Side-chain changes in a nanobody designed against SoxS

The target was the regulatory protein SoxS from Alphaproteobacteria. The site considered here comprised a helical stretch, a strand and neighbouring loops.

Target sequence: MMSRFTATLFLLLAFAGSAKAAELIMYEQAGCAWCKRFNAEIAPAWPKTEQGKRAPLRRVDIHEPVPEDLANIAIERFTPTFVLVEEGKEIARLRGYPGDEFFWHLIDDMLAKLDQ

Starting nanobody (VHH): QLQLVESGGGLVQAGGSMRLSCAASGFISNAIVGWHRQAPGKQRELVAKITGGSTYYDDSVKGRFTISRDNTKNTVYLQMNSLKVEDTAVYYCAAFSQDPRDPGVYWGQGTQVTVSS

All structures and effects on binding were computed with a model rather than measured. Residues were numbered sequentially along each chain, without an antibody numbering scheme. Each candidate was made from, and compared with, the best design so far, termed the reference. The first reference was the starting nanobody, which could not be placed reliably on the target.

The first candidate changed isoleucine 32 to tryptophan in CDR1 and phenylalanine 96 to serine in CDR3, and was a poorer predicted binder. Its placement was also uncertain, so no contact could explain the decline.

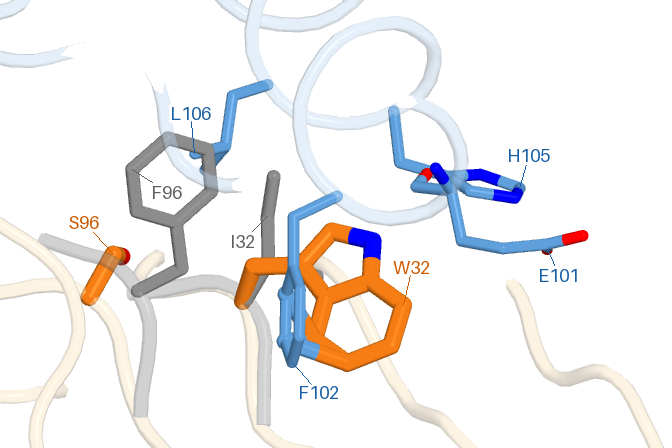
Isoleucine 32 to tryptophan and phenylalanine 96 to serine, with the old binder overlaid on the new pose, old side chains gray, new ones orange, and target Glu101, Phe102, His105 and Leu106 blue. Dashes in these pictures mark polar contacts in a single prediction; the text follows the consensus of the predictions, so the two can differ.

Changing glutamine 98 to tryptophan and proline 103 to glutamate, both in CDR3, was expected to reduce affinity. The loop gained bulk and a negative charge, but no dependable binding geometry emerged.

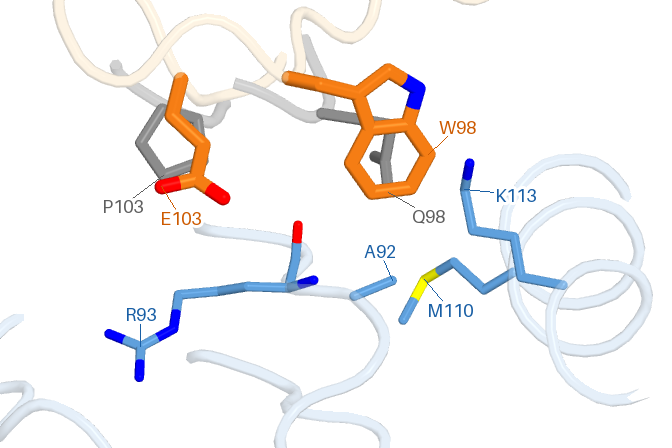
Glutamine 98 to tryptophan and proline 103 to glutamate, with target Arg93 and Lys113 and the old binder overlaid on the new pose.

A candidate combining tyrosine 56 to serine in CDR2 with phenylalanine 96 to tyrosine scored below the reference. Its interface remained undefined, leaving the cause open.

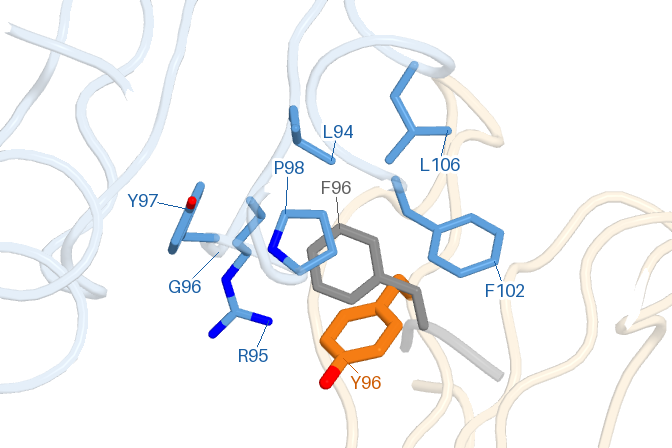
Phenylalanine 96 to tyrosine, with target Leu94, Pro98 and Phe102.

Asparagine 30 to aspartate with isoleucine 32 to valine, both in CDR1, left predicted binding about the same. Val32 rested against target Leu106, whereas Asp30 found no consistent partner. Neither change was retained.

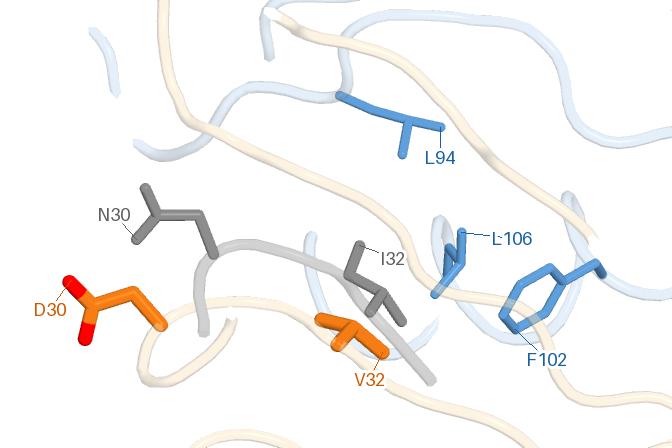
Isoleucine 32 to valine and asparagine 30 to aspartate, with target Leu94, Phe102 and Leu106.

Proline 103 to phenylalanine scored about level with the reference. The new ring lay against target Phe78, Arg95 and Gly96, but reaching this patch brought no clear advantage, and the change was set aside.

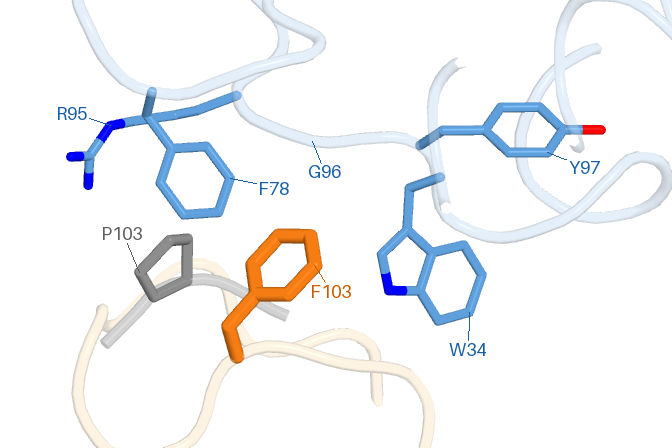
Proline 103 to phenylalanine, with target Phe78, Arg95 and Gly96.

Changing tyrosine 56 to phenylalanine made little difference to predicted affinity. Without the hydroxyl, the nanobody still had no reliable placement, and the starting design remained the reference.

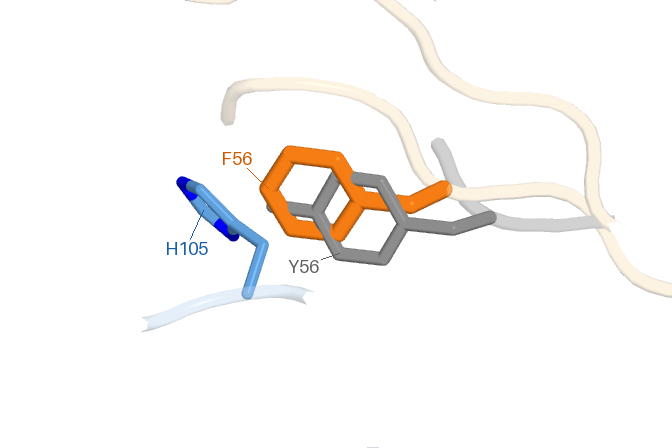
Tyrosine 56 to phenylalanine, with target His105.

With glutamine 98 to tyrosine, the nanobody was predicted to bind worse. An aromatic ring replaced a flexible amide, but the pose was too uncertain to interpret.

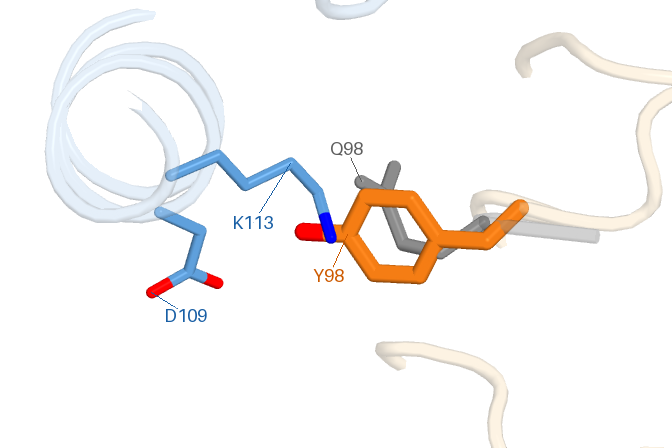
Glutamine 98 to tyrosine, with target Asp109 and Lys113 and the old binder overlaid on the new pose.

Isoleucine 32 to valine together with proline 103 to isoleucine gave a better predicted binder, which became the reference. The complex was now well defined: Val32 met Phe102 and Leu106 on the target helix, and Ile103 lay against target Phe78 and Arg95. Branched hydrocarbons plausibly suited these surfaces, including the aliphatic part of the arginine. Val32 had brought no gain alongside Asp30, which suggested a role for Ile103, although neither change was tested alone.

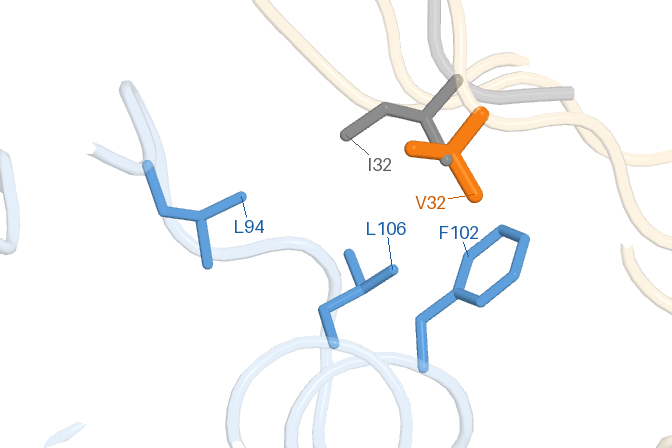
Isoleucine 32 to valine, with target Leu94, Phe102 and Leu106.

The candidate carrying glutamine 98 to methionine and isoleucine 103 to lysine was predicted to bind far more weakly. In the reference, Gln98 touched target Leu94 and Arg95 and hydrogen-bonded to the Arg95 backbone; the candidate had no reliable pose. Losing the amide or bringing a positive charge near target Arg95 could each have contributed.

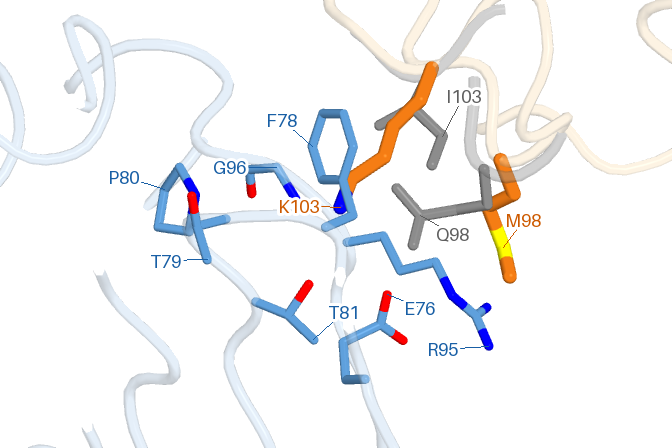
Glutamine 98 to methionine and isoleucine 103 to lysine, overlaid on the earlier pose, with target Phe78, Arg95 and Gly96.

Phenylalanine 96 to isoleucine scored below the reference. The ring had spanned target Leu94, Gly96, Pro98, Phe102 and Leu106, and placement became uncertain without it. A smaller, branched side chain probably could not bridge strand, loop and helix in the same way.

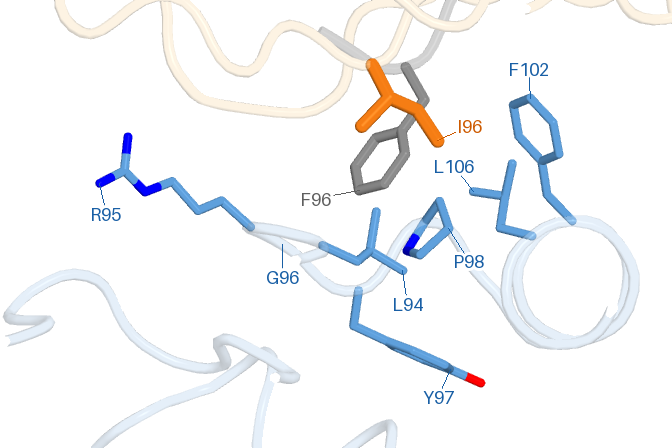
Phenylalanine 96 to isoleucine, with target Leu94, Gly96, Pro98, Phe102 and Leu106.

Changing valine 105 to threonine in CDR3 was expected to enhance affinity greatly. Valine had rested on target Pro98 and Phe102. Threonine kept the Phe102 contact and hydrogen-bonded to the Pro98 backbone, while binder Arg44 gained packing against target Glu101. The similarly shaped side chain apparently satisfied a backbone polar group without sacrificing fit. This candidate became the reference.

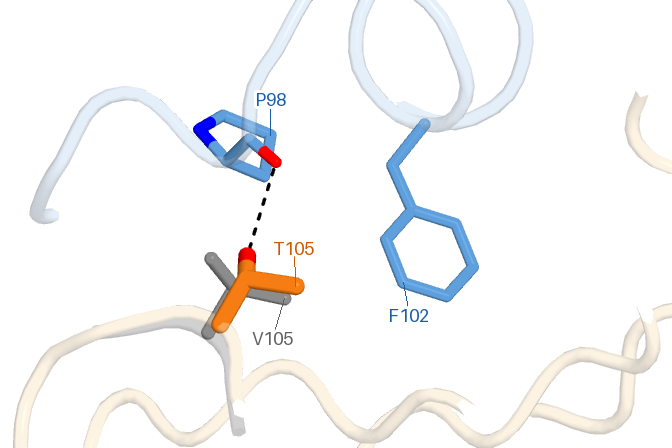
Valine 105 to threonine, with target Pro98 and Phe102.

Alanine 94 to valine, at the base of CDR3, produced a much poorer predicted binder. Both residues touched target Phe102, but binder Thr105 lost its packing against that ring, as did binder His36 against target Glu101. The extra methyl groups may have crowded a closely fitted region.

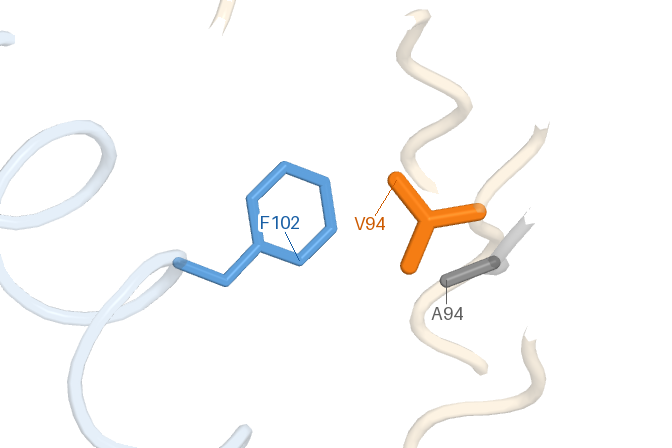
Alanine 94 to valine, with target Phe102.

With valine 32 to alanine, binding was predicted to be weaker. Alanine still reached target Leu106 but no longer Phe102, and target Glu101 lost its hydrogen bond from binder His36 and its packing with binder Arg44. Valine's bulk probably helped seat the helix.

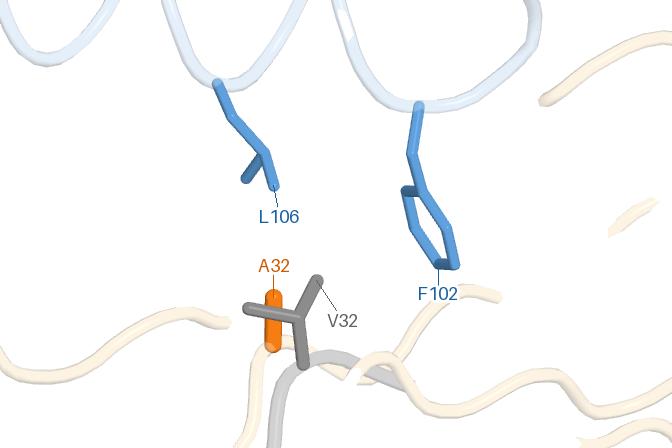
Valine 32 to alanine, with target Phe102 and Leu106.

Glutamine 98 to alanine combined with isoleucine 103 to threonine scored below the reference. Ala98 only grazed target Arg95, giving up the backbone hydrogen bond and the Leu94 contact. Thr103 stayed against target Phe78 and exchanged packing on Arg95 for a hydrogen bond. That bond seemingly did not offset the losses, though the two changes could not be separated.

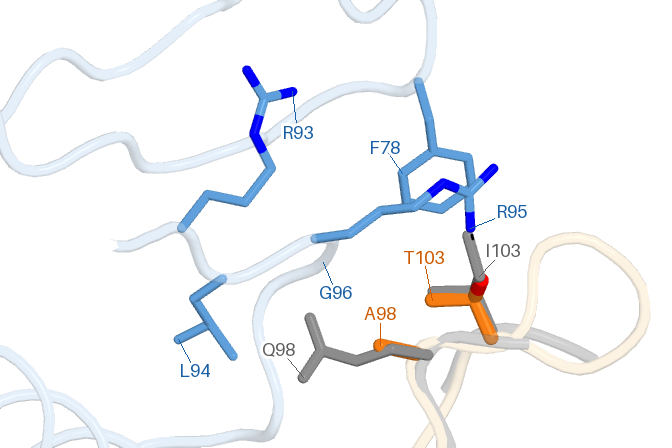
Glutamine 98 to alanine and isoleucine 103 to threonine, with target Phe78, Leu94 and Arg95.

A candidate with glycine 34 to alanine in CDR1 and alanine 94 to tyrosine was predicted to bind far worse. Gly34 had brushed target Phe102 and Ala94 had sat against it; with both enlarged, no dependable pose remained. This was consistent with limited room around that ring.

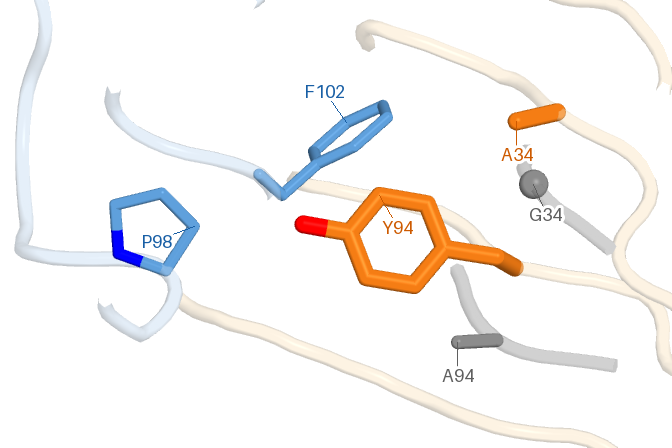
Glycine 34 to alanine and alanine 94 to tyrosine, with target Pro98 and Phe102.

After alanine 31 to methionine in CDR1 and tyrosine 56 to tryptophan, the nanobody was predicted to bind more tightly, and both changes were carried forward. Position 31 made no persistent contact before or after, while Trp56, like the tyrosine, lay against target His105. The broader ring may have covered the histidine better, but its contribution was not isolated. The gain came despite lost packing of binder Lys49 on target Phe102 and binder Gln98 on target Arg95.

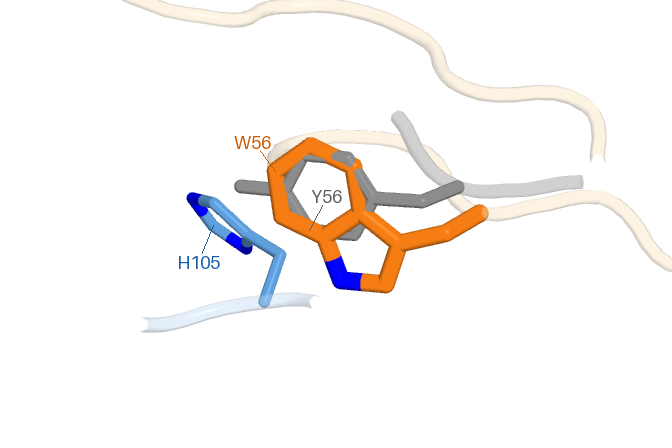
Tyrosine 56 to tryptophan, with target His105.

Lysine 49 to asparagine in CDR2 was expected to reduce affinity. Lysine had extended along target His105 and Leu106 and formed a salt bridge with Asp109. Asparagine touched and hydrogen-bonded to His105 alone, and binder Leu46 lost contact with that histidine. Both length and positive charge probably mattered here.

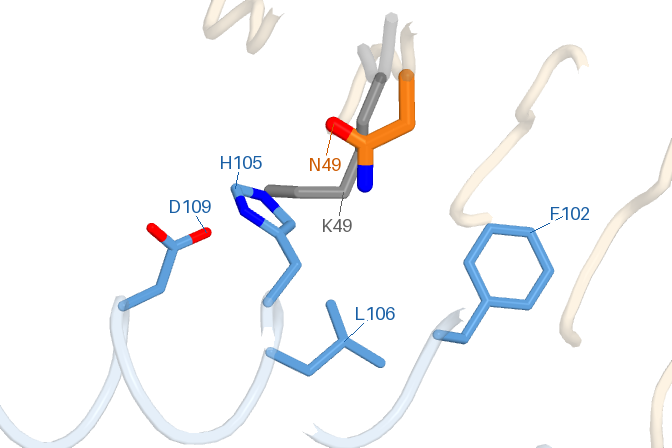
Lysine 49 to asparagine, with target His105, Leu106 and Asp109.

Pairing glutamine 98 to glutamate with threonine 105 to leucine gave a poorer predicted binder. Glu98 kept the hydrogen bond to the target Arg95 backbone and touched Leu94 and Arg95. Leu105 still met target Phe102 but lacked the bond to the Pro98 backbone. Binder Phe96 traded target Leu106 for Tyr97, and binder Lys49 regained target Phe102. Loss of the threonine hydroxyl was a plausible cause, although an effect of glutamate could not be excluded.

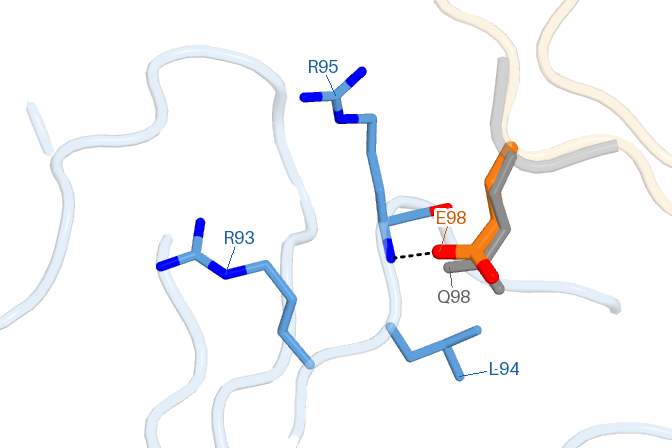
Glutamine 98 to glutamate, with target Arg93, Leu94 and Arg95.

Serine 29 to glycine in CDR1 with threonine 51 to glutamate in CDR2 left predicted affinity essentially unchanged, and the reference was kept. Position 29 had no regular target partner in either form. Thr51 had skimmed target Asp109, whereas Glu51 placed a like charge nearby, and binder Lys49 lost its packing on target His105. The contacts did not explain why this was tolerated.

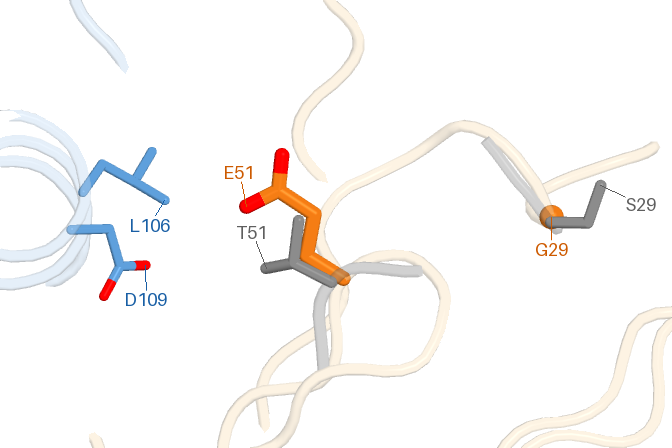
Threonine 51 to glutamate and serine 29 to glycine, with target Leu106 and Asp109.

The best design overall carried alanine 31 to methionine, isoleucine 32 to valine, tyrosine 56 to tryptophan, proline 103 to isoleucine and valine 105 to threonine. It was predicted to bind far better than the starting nanobody, through a confidently modelled interface.

Final nanobody: QLQLVESGGGLVQAGGSMRLSCAASGFISNMVVGWHRQAPGKQRELVAKITGGSTWYDDSVKGRFTISRDNTKNTVYLQMNSLKVEDTAVYYCAAFSQDPRDIGTYWGQGTQVTVSS

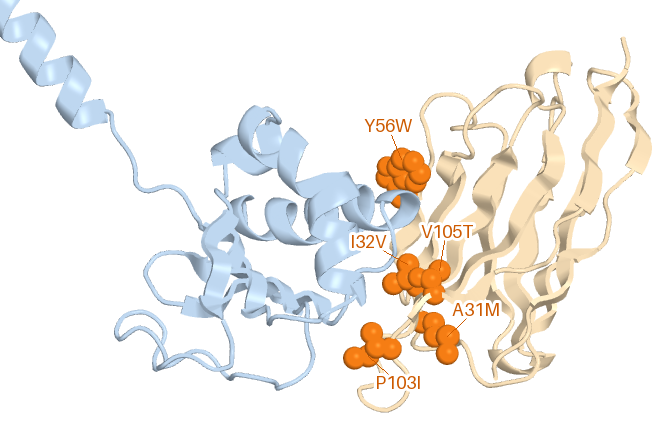
The final complex, with the target pale blue, the binder pale orange and side chains differing from the start as orange spheres.

Taken together, the predictions favored a close nonpolar fit around target Phe102 and Leu106, with phenylalanine at binder position 96, valine at 32 and small residues at 94 and probably 34. Along the same helix, they favored a long, positive side chain at 49 for target Asp109 and possibly a broad aromatic at 56 for His105. Framework His36 and Arg44 engaged target Glu101, and framework Leu46 met target Phe102 and His105, although these binder positions were never varied. At the strand and loops, the preferred design offered threonine at 105 and glutamine at 98 for hydrogen bonds to the target backbone, and isoleucine at 103 for target Phe78 and Arg95. The predictions argued against enlarging position 94, trimming Val32, replacing the ring at 96, shortening and neutralizing Lys49, or using a purely nonpolar residue at 105. Charged or polar residues at 103 also fared poorly, but were tested only alongside changes at 98.